Engineer: The target is an NAD(P)H-flavin reductase from Desulfobulbaceae: MALQLNFIERITRTPKANSYRFSRPIDFSFQAGQYMLLWPEASGSLVHPLSFSDGPQEDFLEFTKRMTGSAYCQSLESLRPGDQITAKGPLGSFSAEGIAGQIVCIAGGIGITPIRSILAELAHQHDRRAITLIYGNADEEDIAFEQELAALNLLNFQIVHVLQKPISRLQAHAGFINAEIIRAEVQQLESSTFLISGPPVMVKAVESQLATLGISQEQIRTDRFLGYS

The starting design is a nanobody: QVQLQESGGGLVQPGGSLRLSCAASGFTFSDYFMYWVRQAPEKGLEWVSTINYDGSDKYYKDSVKGRFTVSRDNAKNTLYLQMNSLKPEDAAQYYCATDSPDTDDPYAYRGQGTQVTVSS

Here is the predicted structure of the unmutated complex.
Amino acid sequence: MALQLNFIERITRTPKANSYRFSRPIDFSFQAGQYMLLWPEASGSLVHPLSFSDGPQEDFLEFTKRMTGSAYCQSLESLRPGDQITAKGPLGSFSAEGIAGQIVCIAGGIGITPIRSILAELAHQHDRRAITLIYGNADEEDIAFEQELAALNLLNFQIVHVLQKPISRLQAHAGFINAEIIRAEVQQLESSTFLISGPPVMVKAVESQLATLGISQEQIRTDRFLGYS
Amino acid sequence: QVQLQESGGGLVQPGGSLRLSCAASGFTFSDYFMYWVRQAPEKGLEWVSTINYDGSDKYYKDSVKGRFTVSRDNAKNTLYLQMNSLKPEDAAQYYCATDSPDTDDPYAYRGQGTQVTVSS
């Protein structure tokens, strides 16, 4: 089902990532964690799946993309307020729906986008569960949504940063997300569901690490993002 | 090195059917969204279909919806396009494509294509 989305604004998130906001169509709804196919140019030749990075209750739709200089990225960057693009969706099944126990989100780079959508919806619903976000990036400059995540109105919410490069202003683990970090930061592993979103290599590495902790496949939900750091 | 090789094209009459295949190598096929795109002579690339990494989500250009079916076999690293009720407007060079893992650029990798010709 094709939709026309009216562009509102571009927001810089990091030196390498921007968000793009569109007006919300009448009667449009989505589940946090979903994505759309977006055609940002009139010819309709270029398409890419982009996850919603906003909560489902916002009066806009937001997508966030790493800027690579590609024709697709140039098309997004050329949008002016009031321009229309074609989109199809909402699509996908990545979600926090039906989770009874504690929630652990594990995100790598721009894979944070569906995770932010999920966390925003949980905050909107006043979810009272213990929620932990383990968020991996190469450098502190690469942390998309740092302030927005920290400001989420969640009763029992922890953000754990994992950075590959030396840390100056931010409390973080050094290196990559691993079993030692997960064990140290998550109190009730057996009753937790893990939502993992990021590059395929990170998702596979995290799944392997969770297996060493005795986490079953029923406790794991994944979303894979190409081209995200 | 990423390699994509399309096959299964040919000449059919209007209303006929073809099944295209795309053999993939040099990357972890099951981690990628895959695309079918096509190009008629002296025209730009046209998106035809998209399938997500496990095949649970399938999307089509409106003009082919109900006539074309995309599928993938991740165990065989193969993408398929079943084309039924072919029309003269479907005649084109068909390419399978995927995104660059580094640039997130649509259609960064694609094969040399396979020709579909529809003639009365």
């Amino acid at each position: 089902m094709a939709l026309q989305l009216n562009f509102i604004e571009r927001i810089t998130r990091t030196p390498k990532a921007n968000s793009y906001r569109f007006s919300r169509p009448i009667d449009f709804s989505f589940q946090a964690g979903q994505y759309m196919l977006l055609w940002p140019e009139a010819s309709g030749s270029l398409v890419h799946p982009l996850s919603f990075s906003d909560g489902p209750q916002e009066d806009f739709l937001e997508f966030t993309k790493r800027m690579t200089g590609s024709a697709y990225c140039q098309s997004l960057e050329s949008l002016r307020p009031g321009d229309q693009i074609t989109a199809k969706g909402p699509l996908g099944s990545f979600s926090a729906e039906g989770i009874a126990g504690q929630i652990v989100c594990i995100a790598g780079g721009i894979g944070i986008t569906p995770i932010r959508s999920i966390l925003a919806e949980l905050a909107h619903q006043h979810d009272r569960r213990a929620i932990t976000l383990i968020y991996g990036n190469a450098d502190e400059e690469d942390i998309a949504f740092e302030q927005e995540l920290a400001a989420l109105n969640l009763l029992n919410f922890q953000i754990v940063h994992v950075l590959q490069k030396p840390i100056s202003r931010l409390q973080a683990h050094a290196g990559f997300i691993n079993a030692e970090i997960i064990r140290a930061e998550v109190q009730q592993l057996e009753s937790s569901t893990f939502l993992i979103s990021g590059p395929p290599v990170m998702v596979k590495a995290v799944e392997s690490q969770l297996a060493t902790l005795g986490i079953s496949q029923e406790q794991i939900r994944t979303d894979r993002f190409l081209g995200y750091s | 090195q990423v390699q994509l090789q399309e096959s299964g094209g040919g000449l059919v009459q209007p209303g006929g059917s073809l099944r295209l295949s795309c053999a993939a190598s040099g990357f972890t096929f099951s981690d990628y969204f895959m695309y079918w795109v096509r190009q008629a002579p002296e025209k730009g690339l046209e998106w035809v279909s998209t399938i997500n990494y496990d095949g649970s989500d399938k999307y089509y250009k409106d003009s082919v919806k109900g006539r074309f079916t995309v599928s993938r076999d991740n165990a065989k690293n193969t993408l398929y396009l079943q084309m039924n009720s072919l029309k003269p407007e479907d005649a084109a060079q068909y390419y399978c494509a995927t995104d660059s893992p580094d640039t997130d650029d649509p259609y960064a990798y694609r094969g040399q294509g396979t020709q579909v010709t529809v003639s009365s």

How does it sit?

Analyst: All structures and outcomes here are computed rather than measured. Numbering is sequential along each chain, not an antibody scheme.

In the binder's CDR1 loop, D31 forms salt bridges with target K204 and R224. Framework W47 and CDR2 residues T50 and Y59 cover a largely hydrophobic target patch including Y35, L37, W39 and L91. CDR3 lies along target S45 to H48, and its D104 pairs with target K65.

Engineer: Does P to R at position 101 make a tighter or a looser binder?

Analyst: Much looser, by prediction. This CDR3 proline only grazes target L226 and G227, and arginine grazes just G227. Binder Y107 loses its hydrogen bond to the target S45 backbone, so proline may help by shaping the loop. The starting design remains the incumbent.

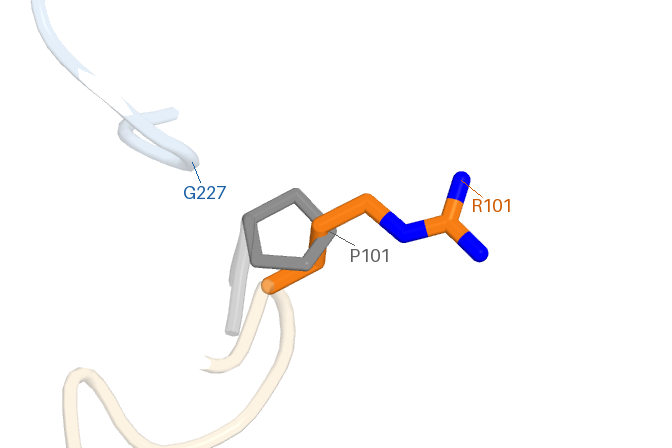
P to R at position 101 near target G227, with the old side chain gray, the new one orange and the target blue. The close-ups each come from a single predicted structure, whose polar contacts are dashed; some don't hold up in repeat predictions, and the text doesn't count them.

Engineer: What happens with Y to Q at position 35, D to T at 57 and D to L at 105?

Analyst: Predicted binding gets much weaker. The original residues contact target V47, Y35 and S70, respectively. The new design has no reliable pose, so contacts cannot say which replacement does the harm.

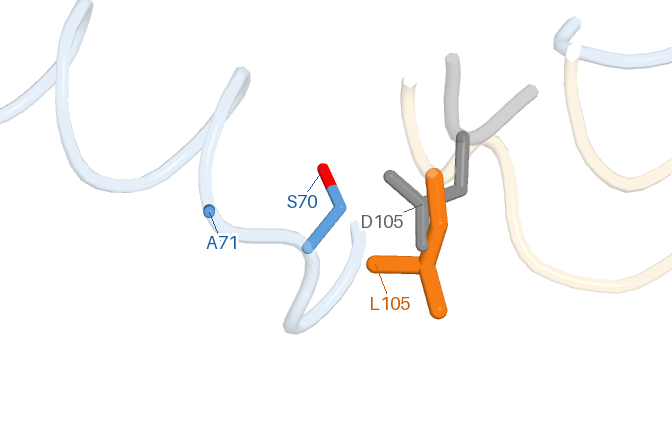
D to L at position 105, with target S70 and A71.

Engineer: Do T to F at position 50, D to E at 99 and Y to F at 107 leave binding intact?

Analyst: Yes, and they improve it in the model. Where threonine meets only target L37, F50 also reaches target Y35 and L91, plausibly filling the hydrophobic patch. The longer E99 hydrogen-bonds to target H48 and the G227 backbone. F107, lacking a hydroxyl, gives up its bond to target S45 but rests against S45 and V47. All three carry forward, though this comparison cannot divide the credit.

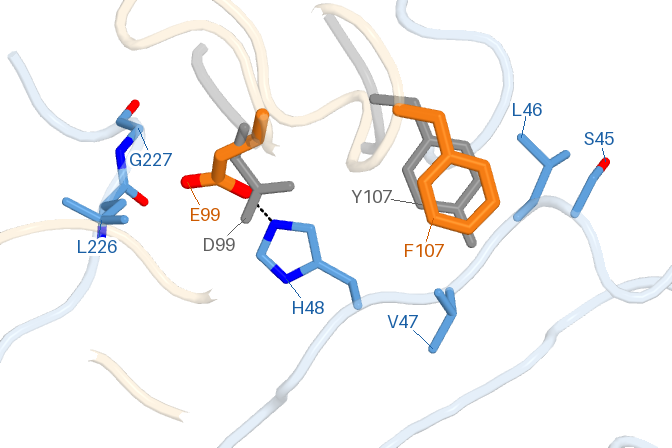
Y to F at position 107 and D to E at 99, with target S45 to H48, L226 and G227.

Engineer: With S to D at position 100, would the binder lose grip?

Analyst: No, its predicted grip would tighten. Serine brushes target G227, while aspartate has no lasting target contact, so the contacts don't explain the gain. D100 joins the incumbent.

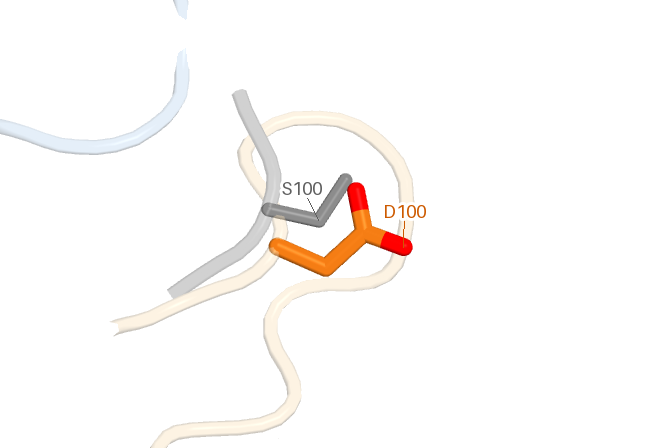
S to D at position 100, with no target residue close enough to draw.

Engineer: What's the verdict on D to K at position 104?

Analyst: Unfavourable, with far weaker predicted binding. Aspartate makes a salt bridge with target K65 and a hydrogen bond to target S70. Lysine offers only a backbone hydrogen bond to target H48, and the pose shifts. Repulsion between the two lysines is a likely cause.

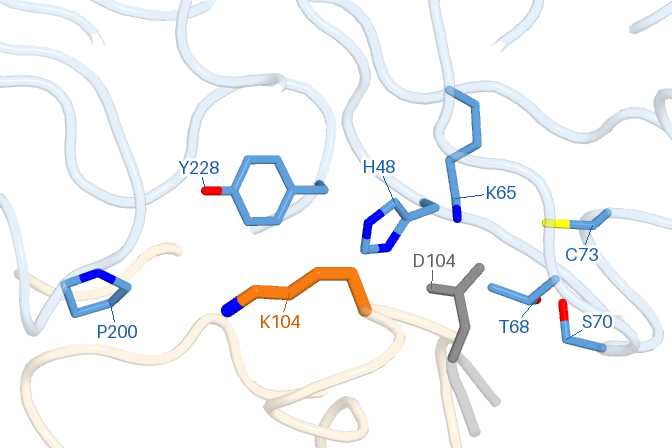
D to K at position 104, with target H48, K65, T68 and S70.

Engineer: Could D to E at position 57, E to D at 99 and T to S at 103 cost some grip?

Analyst: Yes, the modelled grip loosens sharply. E57 keeps the hydrogen bonds to target Y35 and G92, D99 still bonds to target H48, and the S103 backbone gains a bond to target T68. However, binder F50 comes away from target Y35 and L91. That lost packing may outweigh the polar contacts, but no single replacement can be blamed.

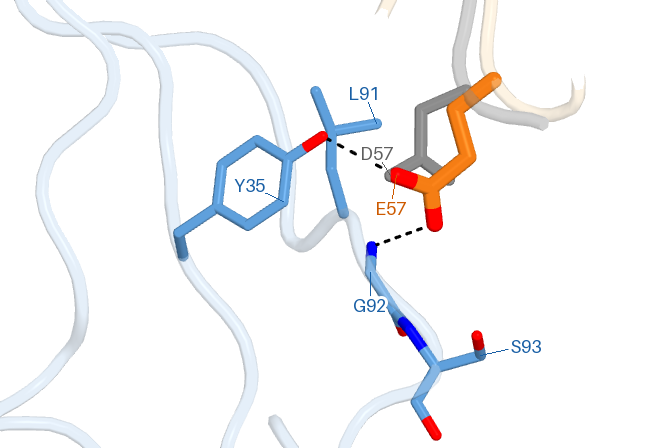
D to E at position 57, with target Y35, L91, G92 and S93.

Engineer: Relative to the incumbent, is F to T at position 50 tighter or looser?

Analyst: Much looser, as computed. Threonine retains target L37 but no longer reaches target Y35 or L91. This reversal isolates one of the earlier three replacements and suggests that the patch rewards a large hydrophobic side chain. F50 stays.

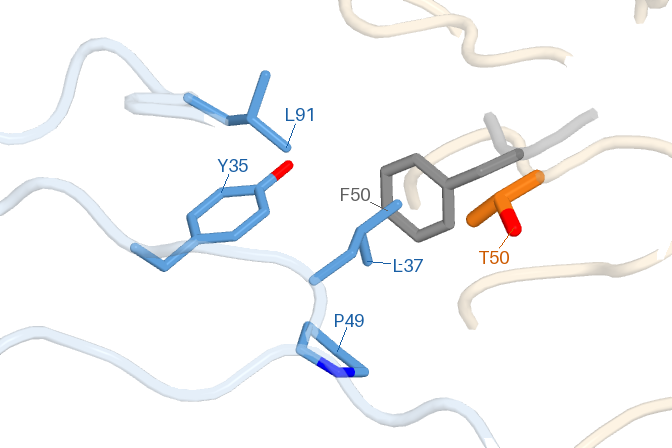
F to T at position 50, with target Y35, L37, P49 and L91.

Engineer: What happens to binding if we go with D to Y at position 104?

Analyst: It is predicted to get much weaker. Tyrosine hydrogen-bonds to target R66 and lies against target T68, L226 and G227. These contacts apparently cannot make up for aspartate's links to target K65 and S70.

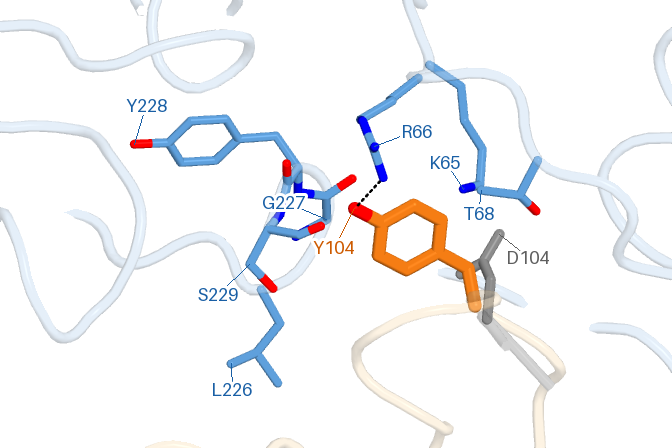
D to Y at position 104, with target K65, R66, T68, L226 and G227.

Engineer: Do N to T at position 52, E to R at 99 and D to S at 104 leave binding intact?

Analyst: No, they severely impair predicted binding. Position 52 in CDR2 skims target Y35 either way. R99 trades target H48 for a bond to the target L226 backbone, and S104 makes only glancing contacts. Losing the salt bridge to target K65 probably contributes, though its effect isn't isolated.

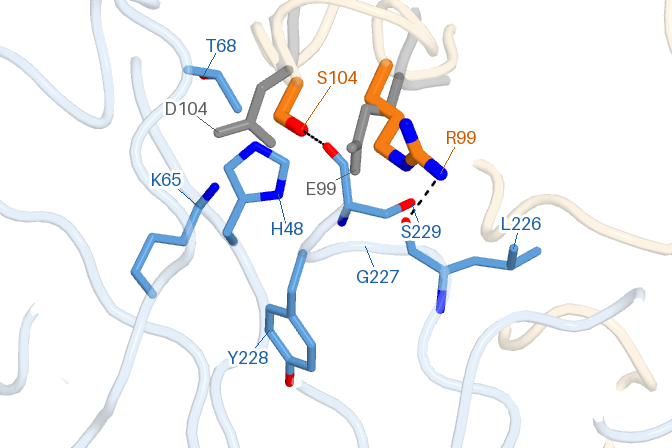
D to S at position 104 and E to R at 99, with target H48, K65, L226 and G227.

Engineer: Would a design with E to L at position 99, D to Q at 100 and F to T at 107 lose grip?

Analyst: Yes, its expected grip would loosen greatly. L99 touches target H48 and P49 without glutamate's hydrogen bond. Q100, like aspartate, has no steady partner. The small T107 loses the ring's packing against target V47 and scarcely reaches target S45. Any of the three could contribute.

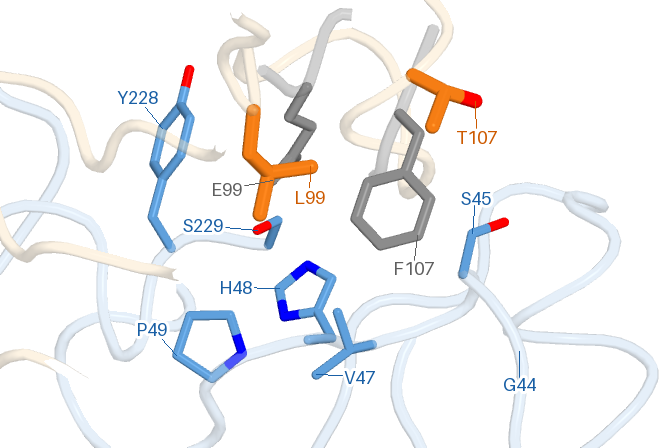
E to L at position 99 and F to T at 107, with target S45, V47, H48 and P49.

Engineer: What's the verdict on E to P at position 99, D to E at 102 and D to E at 105?

Analyst: Favourable: predicted binding improves. P99 rests on target H48 without the hydrogen bond, so that bond appears dispensable. Position 102 still has no stable contact, while E105 reaches the target A71 backbone, which aspartate does not. Binder Y35 also gains a bond to the target V47 backbone. Proline may stiffen CDR3 usefully, but the gain belongs to the group, and all three enter the incumbent.

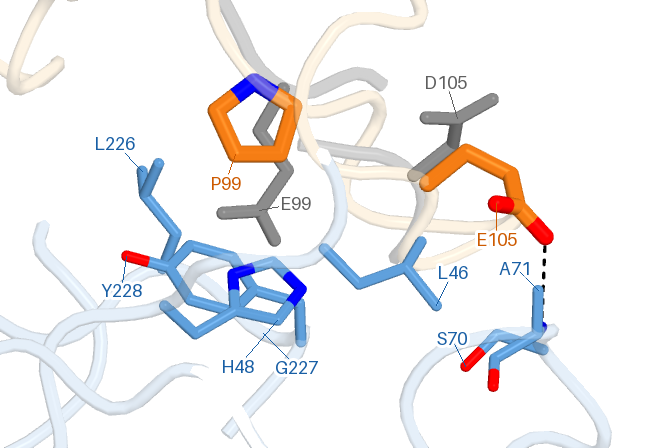
E to P at position 99 and D to E at 105, with target H48, S70 and A71.

Engineer: Could D to E at position 57, E to D at 105 and A to G at 108 cost some grip?

Analyst: Yes, the computed grip loosens a great deal. E57 moves its hydrogen bond from the backbone of target G92 to that of S93 and leaves target L91. The shorter D105 loses target A71. Neither residue at 108 has a steady target contact, though glycine might make CDR3 more flexible. Their separate effects are unknown.

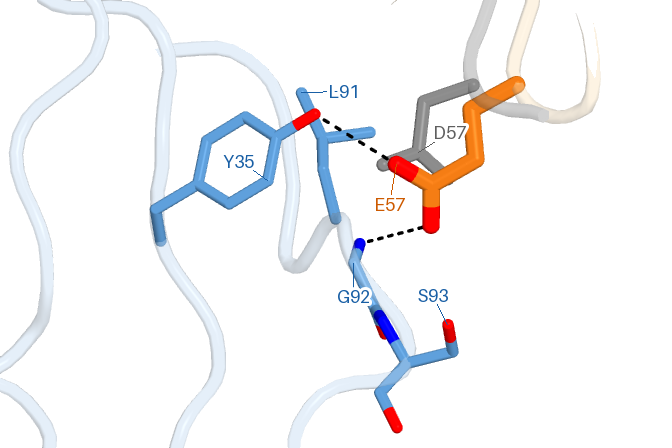
D to E at position 57, with target Y35, L91, G92 and S93.

Engineer: Is Y to F at position 53 tighter or looser than the incumbent?

Analyst: Neither; predicted affinity is about the same. Both rings lie against target R224, and phenylalanine adds target F225, while binder D104 loses hydrogen bonds to target T68 and S70. This CDR2 hydroxyl seems unnecessary, but the incumbent keeps Y53.

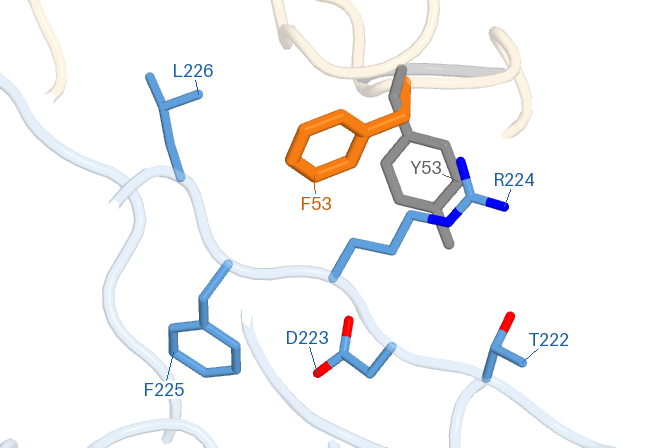
Y to F at position 53, with target R224 and F225.

Engineer: What happens if we go with F to K at position 50?

Analyst: Modelled binding gets far weaker. In the incumbent, phenylalanine sits among target Y35, L37, P49 and L91. Lysine yields no dependable pose, plausibly because burying a charge among those uncharged side chains is costly.

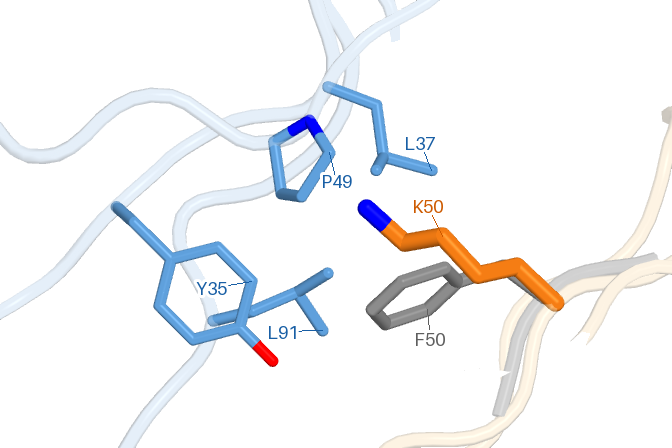
F to K at position 50, laid onto the earlier design's pose, with target Y35, L37, P49 and L91.

Engineer: Does Y to V at binder position 35 leave binding intact?

Analyst: No, it is predicted to impair binding heavily. This CDR1 tyrosine both leans on target V47 and hydrogen-bonds to its backbone. Valine does neither, presumably because it is short and has no hydroxyl.

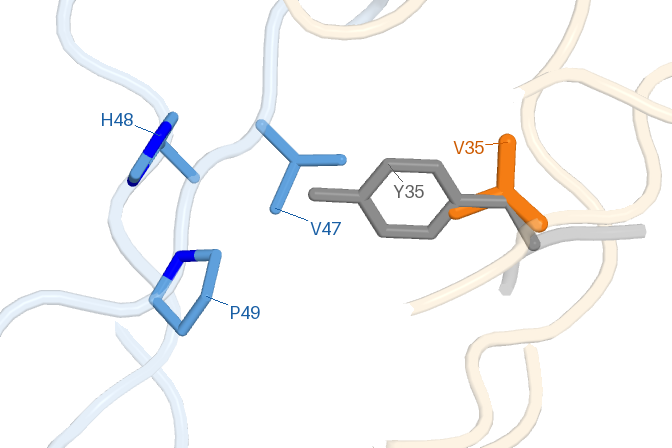
Y to V at binder position 35, with target V47, H48 and P49.

Engineer: With Y to V at position 59, D to H at 104 and P to N at 106, would the binder lose grip?

Analyst: No, its predicted grip stays about the same. V59 keeps the packing against target L37, K88 and L91 but loses the bond to target M1. H104 replaces the salt bridge to target K65 with a hydrogen bond. Where proline only packs, N106 adds hydrogen bonds to target S45, V47 and H48, which may offset the losses. The incumbent stands.

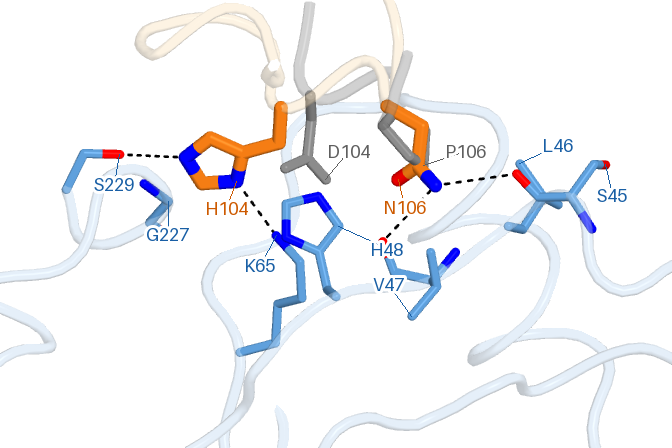
D to H at position 104 and P to N at 106, with target S45 to H48 and K65.

Engineer: Which design comes out best overall?

Analyst: The incumbent, predicted to bind far better than the start: QVQLQESGGGLVQPGGSLRLSCAASGFTFSDYFMYWVRQAPEKGLEWVSFINYDGSDKYYKDSVKGRFTVSRDNAKNTLYLQMNSLKPEDAAQYYCATPDPETDEPFAYRGQGTQVTVSS

It carries T to F at position 50, D to P at 99, S to D at 100, D to E at both 102 and 105, and Y to F at 107. Its interface is modelled with confidence.

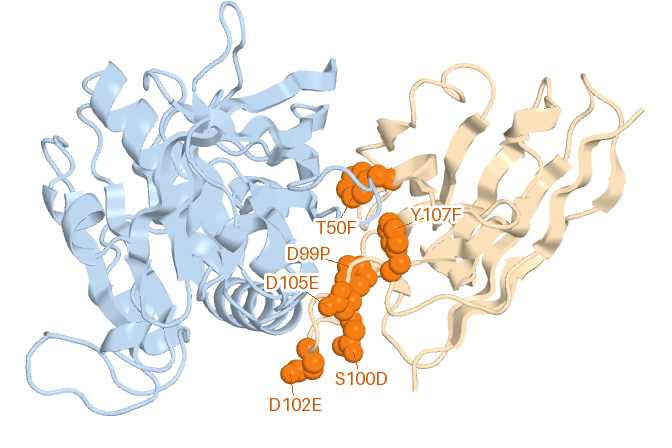
The whole final complex, with the target pale blue, the binder pale orange and side chains that differ from the start as orange spheres.

Engineer: What does this target want from a binder?

Analyst: The predictions favour a large hydrophobic side chain at binder position 50, covering target Y35, L37, P49 and L91, and tyrosine at binder 35, reaching target V47. At 104 they favour a partner for target K65: aspartate, although histidine is tolerated alongside other replacements. Binder D31 supplies further salt bridges, while W47, D57 and Y59 flank the hydrophobic patch.

In CDR3, D100 and P101 are favoured despite little contact, perhaps through loop shape. P99, E102, E105 and F107 have support only in combination.

The predictions argue against threonine or lysine at 50, valine at 35, arginine at 101, and lysine or tyrosine at 104. Every design replacing D57 also fares poorly, though always with other changes. New hydrogen bonds appear to be a poor trade if they cost the link to target K65.